# Minibinder mutations against serine acetyltransferase

Target, serine acetyltransferase from Synechococcales: MMRRIIKADSKYTLIELLRLDVLRFYYLSYGNEDQPPQGLRLWLCLLSTRVAPTLLHRLSHFFFLRRLGVIAKLFSSCNAVLFGIEIASSCQIGPGLFLPHTQGTVLGAWSIGSNVTIFQGVTLGARSLDFNPKPATRPTIGNGVTIGAGAKVLGGIVLGDNCRVGANSVVLSDIPSGSLAVGVPARVILNS

Starting minibinder: GRYRADVTLIADGREYPFTTYVFASSQEDAMDLAERRAEAEARYQFPEEDVEINIPSVEPAPPQ

All structures and binding effects here are computed rather than measured, and could be mistaken.

## Trial 1: Asp29→Arg/Glu49→Ser

Is the binder worse after Asp29→Arg/Glu49→Ser than the reference, the best design so far? Yes, it is predicted to bind worse. Helix residue 29 still rests on target Pro176 and gains a hydrogen bond to target Ser179, while loop residue 49 remains peripheral. These contacts do not explain the loss, and the starting design stays the reference.

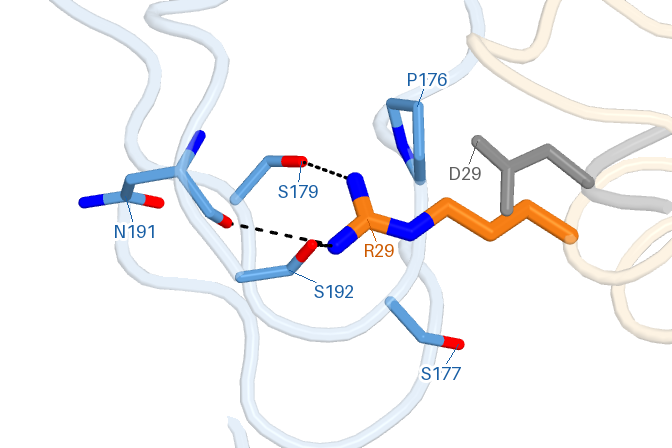
Asp29→Arg near target Pro176 and Ser179, with the old side chain gray, the new one orange and target residues blue. Here and below, any dashes link polar atoms that lie close in one sampled model; the discussion ignores those that don't recur across predictions.

## Trial 2: Glu39→Ser

Does binding get worse or better with Glu39→Ser? Most likely neither, by the prediction. The short serine gives up this helix position's salt bridge to target Arg4 and most of its contact with target Ile6, so the glutamate seems to contribute little. The reference stands.

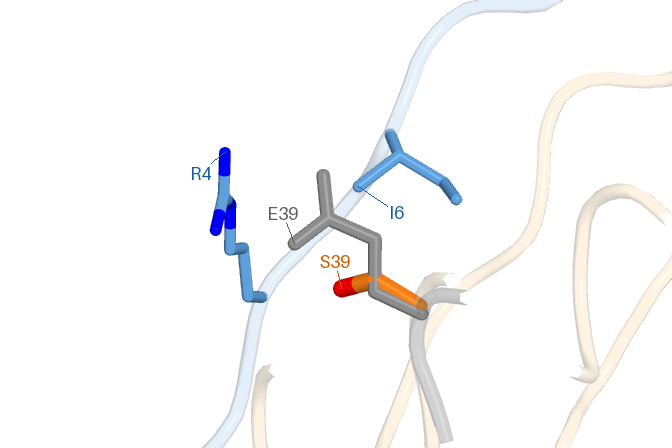
Glu39→Ser beside target Arg4 and Ile6.

## Trial 3: Glu35→Gln/Tyr44→Arg

Is the effect of Glu35→Gln/Tyr44→Arg on predicted affinity positive, negative or null? Strongly negative. In the reference helix, Glu35 lies against target Met2, and Tyr44 against target Trp110, Lys134 and Pro135. The variant cannot be placed reliably and is dropped. Trading a ring for a positive charge near that lysine may hurt, but the mutations are not tested separately.

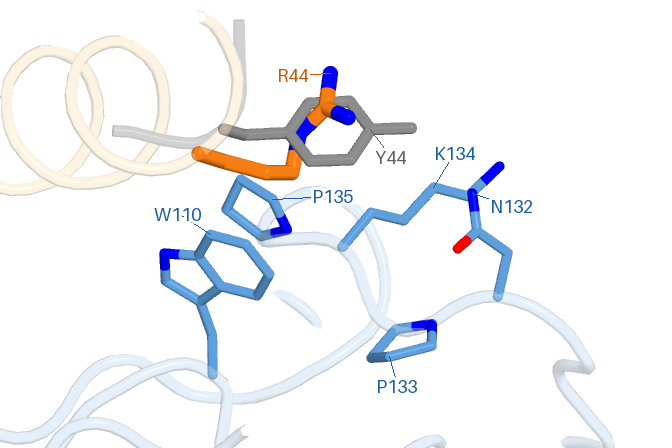
Tyr44→Arg near target Trp110, Lys134 and Pro135, with the variant laid onto the earlier pose.

## Trial 4: Arg43→Val

Is Arg43→Val favourable or unfavourable for predicted binding? Unfavourable. From the helix, Arg43 leans on target Ile6 and hydrogen-bonds to the backbone of target Lys7. The variant's position is uncertain, but valine's short, nonpolar side chain cannot make that bond, which may explain the loss. Arginine stays.

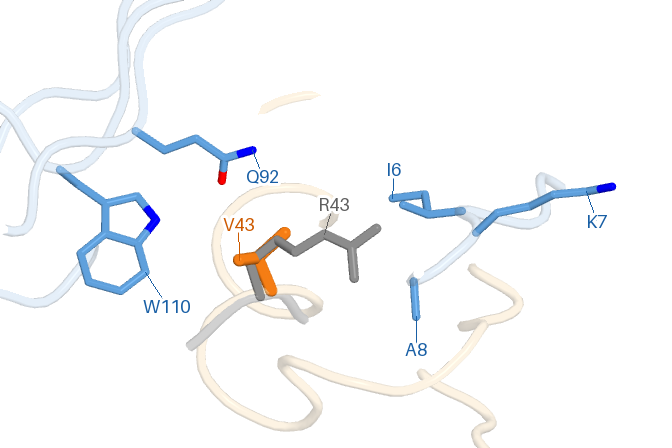
Arg43→Val near target Ile6, Lys7 and Ala8.

## Trial 5: Glu41→Arg/Val51→Phe

Is Glu41→Arg/Val51→Phe predicted to give the better binder? No, a worse one. Helix residue 41 only grazes target Pro135 either way, and loop residue 51 keeps its backbone bond and packing with target Ile6. However, binder Arg43 loses its hold on target Ile6 and Lys7, perhaps crowded by the phenyl ring, though either mutation could be responsible. Neither is kept.

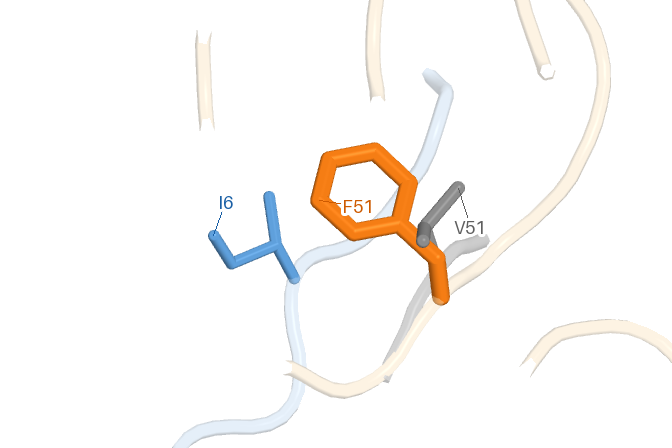
Val51→Phe beside target Ile6.

## Trial 6: Tyr44→His

Would Tyr44→His be a step backward? No, it is predicted to be a large step forward. The smaller, polar ring stays on target Trp110, bonds to its backbone, and exchanges target Lys134 and Pro135 for packing and a backbone-mediated bond with target Gln92. The binder shifts, bringing its Met31 and Asp32 onto target Arg4, so the gain may belong to the whole new arrangement. This becomes the reference.

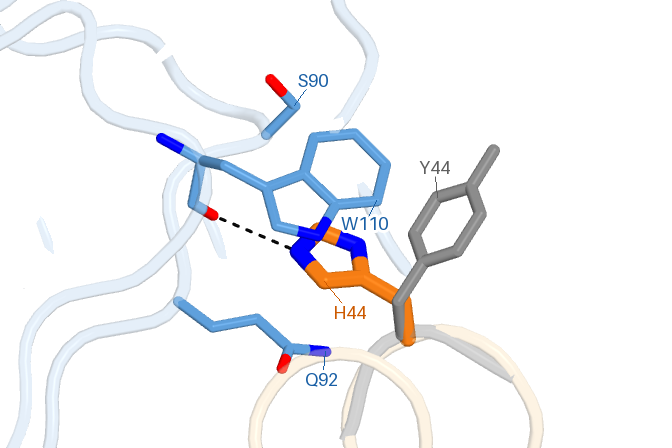
Tyr44→His near target Gln92 and Trp110, with the old binder laid onto the new pose.

## Trial 7: Gln27→Glu

Is the binder worse after Gln27→Glu? No, predicted binding is about the same. This helix position loses its contact with target Met1, while binder Glu28 settles against target Met2. Contacts at the target's chain end appear interchangeable, and the reference stands.

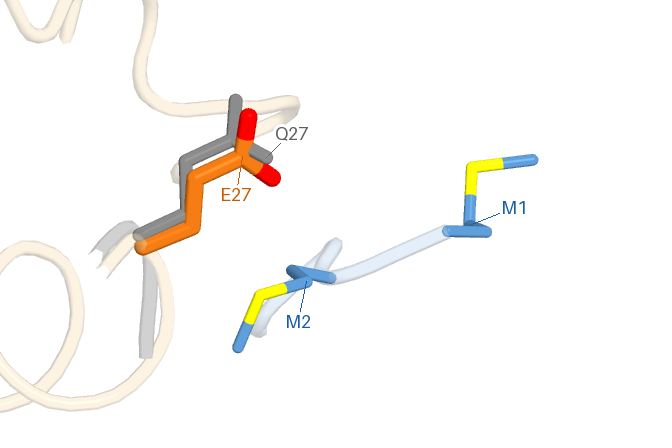
Gln27→Glu near target Met1 and Met2.

## Trial 8: Arg36→Val

Does binding get worse or better with Arg36→Val? Better, according to the prediction. Helix residue 36 loses its salt bridge to target Asp161 but still covers target Gly142 and Val158, a nonpolar patch that plausibly suits a compact hydrocarbon. Binder Arg43 also gains hydrogen bonds to target Gln92 and Ser111. Val36 joins His44 in the reference.

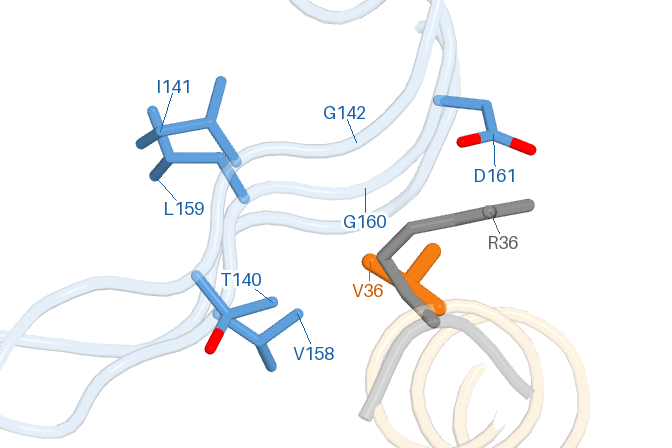
Arg36→Val beside target Gly142, Val158 and Asp161.

## Trial 9: Ser57→Asp

Is the predicted effect of Ser57→Asp on affinity positive, negative or null? Essentially null. The loop serine has no lasting target contact. Aspartate reaches target Met1, but binder Pro56 loses a backbone bond to target Arg3, possibly an even trade. Serine stays.

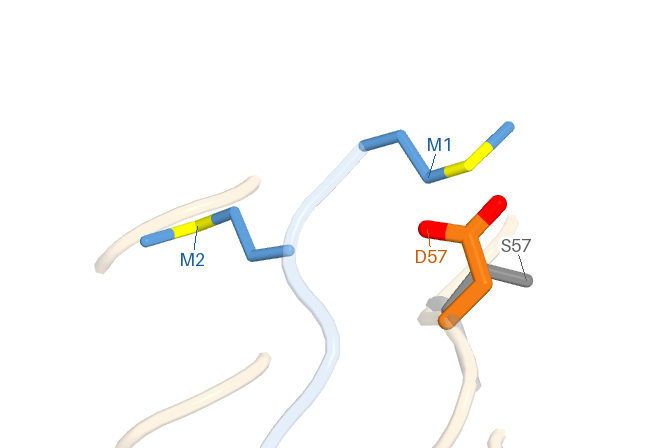
Ser57→Asp near target Met1 and Met2.

## Trial 10: Glu48→Lys/Ile53→Thr

Is Glu48→Lys/Ile53→Thr favourable or unfavourable? Very unfavourable for predicted binding. Reversing the charge of loop residue 48 removes a salt bridge to target Arg66. Strand residue 53, now smaller and polar, stops packing against target Ile6 and Ala8, and its backbone pairs with target Arg4 instead of Ile6. The binder shifts, and its Met31 and Asp32 leave that arginine. Either mutation could drive this, and both are discarded.

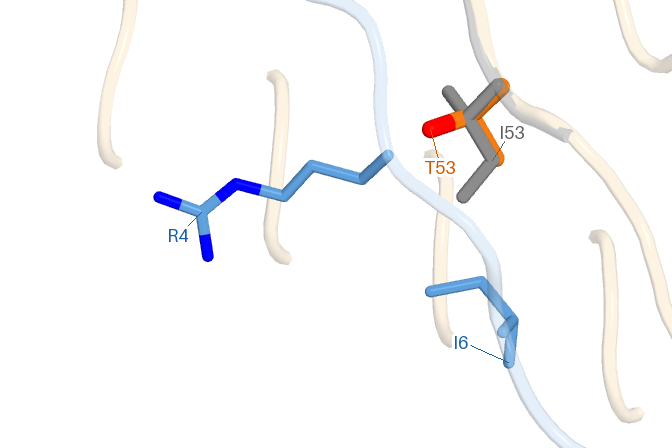
Ile53→Thr near target Arg4 and Ile6, with the old binder laid onto the new pose.

## Trial 11: His44→Tyr

Is the His44→Tyr variant predicted to be the better binder? No, a far worse one. Tyrosine returns to target Trp110, Lys134 and Pro135, giving up histidine's backbone bond and its contact with target Gln92. The pose moves back toward the original, with binder Glu39 replacing Asp32 as partner to target Arg4. Val36 apparently cannot hold the newer arrangement alone, so the reference stands.

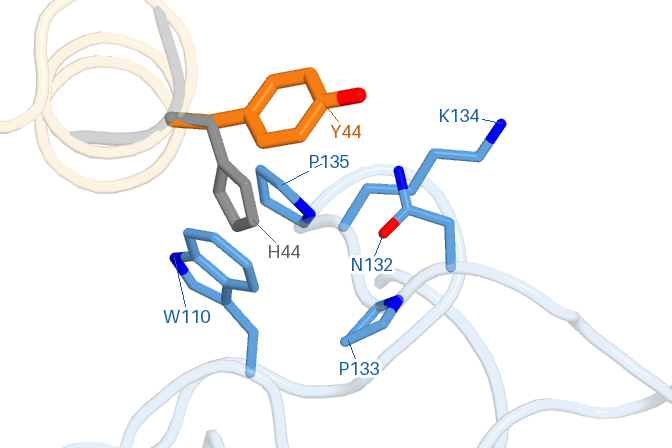
His44→Tyr near target Trp110, Lys134 and Pro135, with the old binder laid onto the new pose.

## Trial 12: Glu39→Arg/His44→Tyr

Would Glu39→Arg/His44→Tyr be a step backward? No, the prediction is a step forward. Glu39 makes little contact in the reference, whereas arginine forms a salt bridge with target Asp161. Tyr44 rests on target Trp110 without returning to Lys134 and Pro135. Only residue 39 differs from trial 11, so the arginine accounts for the rescue, probably by anchoring the newer pose. This variant becomes the reference.

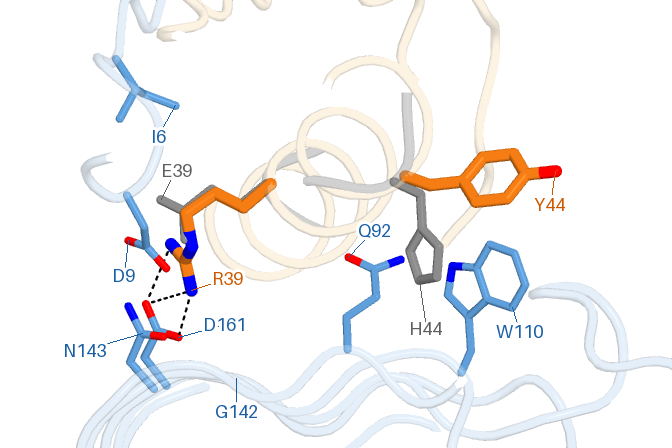
Glu39→Arg/His44→Tyr near target Gln92, Trp110 and Asp161.

## Trial 13: Ile53→Tyr

Is the binder worse after Ile53→Tyr? No, it is expected to bind about equally. The large ring preserves the strand's backbone bond to target Ile6 and its packing on target Ile6 and Ala8, and also reaches target Lys7. New contacts with target Ile5 may be offset as binder Met31, Asp32 and Glu35 release target Arg4. Isoleucine stays.

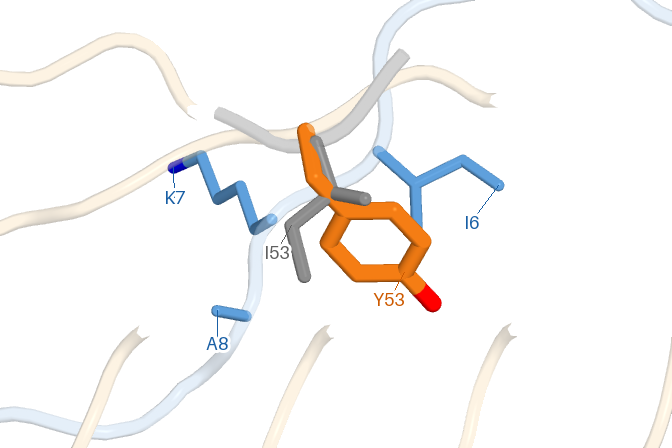
Ile53→Tyr beside target Ile6, Lys7 and Ala8.

## Trial 14: Arg39→Val

Does binding get worse or better with Arg39→Val? Much worse, the prediction says. Valine loses the salt bridge to target Asp161 and only brushes target Arg4 and Ile6. Glutamate also does poorly alongside Val36 and Tyr44, which suggests that this position needs length and positive charge here. Arg39 stays.

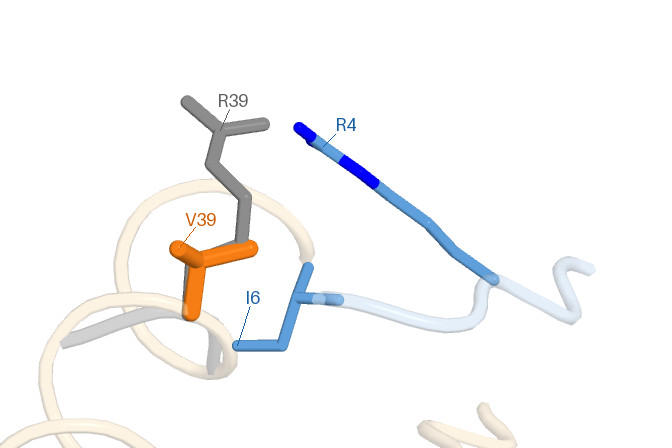
Arg39→Val near target Arg4 and Ile6, with the old binder laid onto the new pose.

## Trial 15: Val36→Thr/Asp50→Gln

Is the effect of Val36→Thr/Asp50→Gln on computed affinity positive, negative or null? Sharply negative. Thr36 keeps target Val158 and hydrogen-bonds to target Asp161, but loses target Gly142. Loop residue 50, previously just skimming target Lys11, bonds to the backbone of target Ala8. A hydroxyl may suit the nonpolar patch poorly, though the two mutations cannot be disentangled. The reference stands.

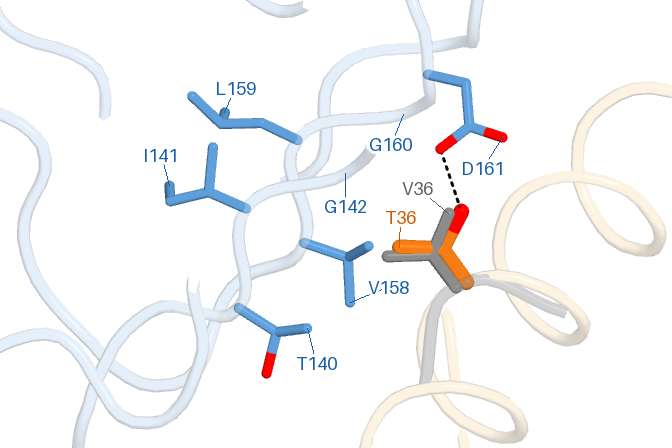
Val36→Thr beside target Gly142, Val158 and Asp161.

## Trial 16: Pro56→Gln

Is Pro56→Gln favourable or unfavourable? Neither; it looks neutral for predicted binding. The loop proline sits at the fringe of target Met2 and Arg3, and glutamine only skirts the arginine, so little seems at stake. Proline stays.

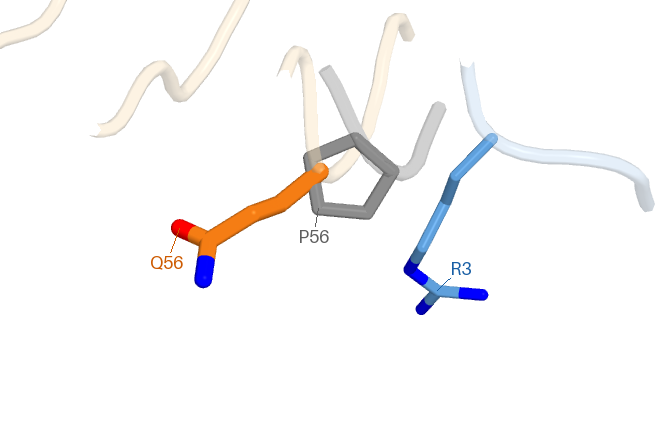
Pro56→Gln near target Arg3.

## Trial 17: Glu35→Ala

Is Glu35→Ala predicted to give the better binder? No, a comparable one. Alanine gives up this helix position's salt bridge to target Arg4 and most of its contact with target Ile6, but also removes a negative charge close to target Asp161. These effects may cancel, and the reference stands.

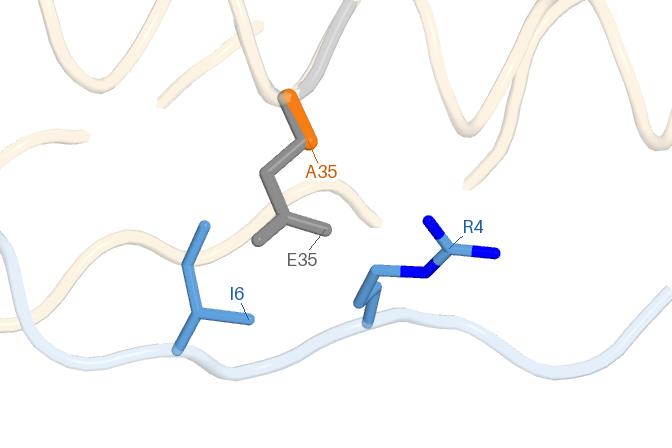
Glu35→Ala near target Arg4 and Ile6.

## The final design

The best design comes from trial 12 and is predicted, with a confidently modelled interface, to bind far better than the start. With Tyr44 restored, it differs only by Arg36→Val/Glu39→Arg.

Final sequence: GRYRADVTLIADGREYPFTTYVFASSQEDAMDLAEVRARAEARYQFPEEDVEINIPSVEPAPPQ

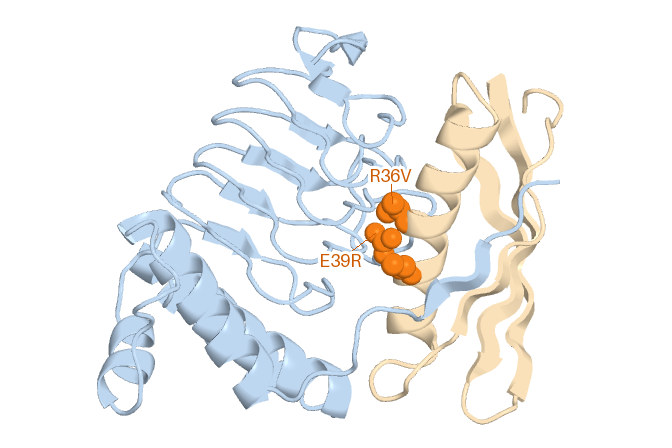
The final complex, with the target pale blue, the binder pale orange and side chains that differ from the start as orange spheres.

## What this target wants

The predictions favor a binder strand, around residues 51 to 55, paired with the backbone of target Arg4, Ile6 and Ala8. A large side chain with nonpolar surface, isoleucine or tyrosine, fits position 53.

On the binder's helix, they favor compact, nonpolar Val36 over target Gly142 and Val158, long, positive Arg39 reaching target Asp161, and Arg43 bonding to target Asp9, Gln92 and Ser111. Position 44 suits a ring against target Trp110: histidine works with Glu39, while tyrosine does well once Arg39 is present. Binder Phe23, Leu33 and Arg37 extend the modelled interface around target Val158 and Asp174, while positions 27, 35, 56 and 57 tolerate the substitutions tried.

The predictions argue against valine at 39 or 43. Arg44, Lys48, Phe51, Thr53 and Thr36 also warrant caution, although each fares poorly only as part of a pair. An added hydrogen bond or salt bridge is no guarantee of better predicted binding; its value seems to depend on the pose it supports.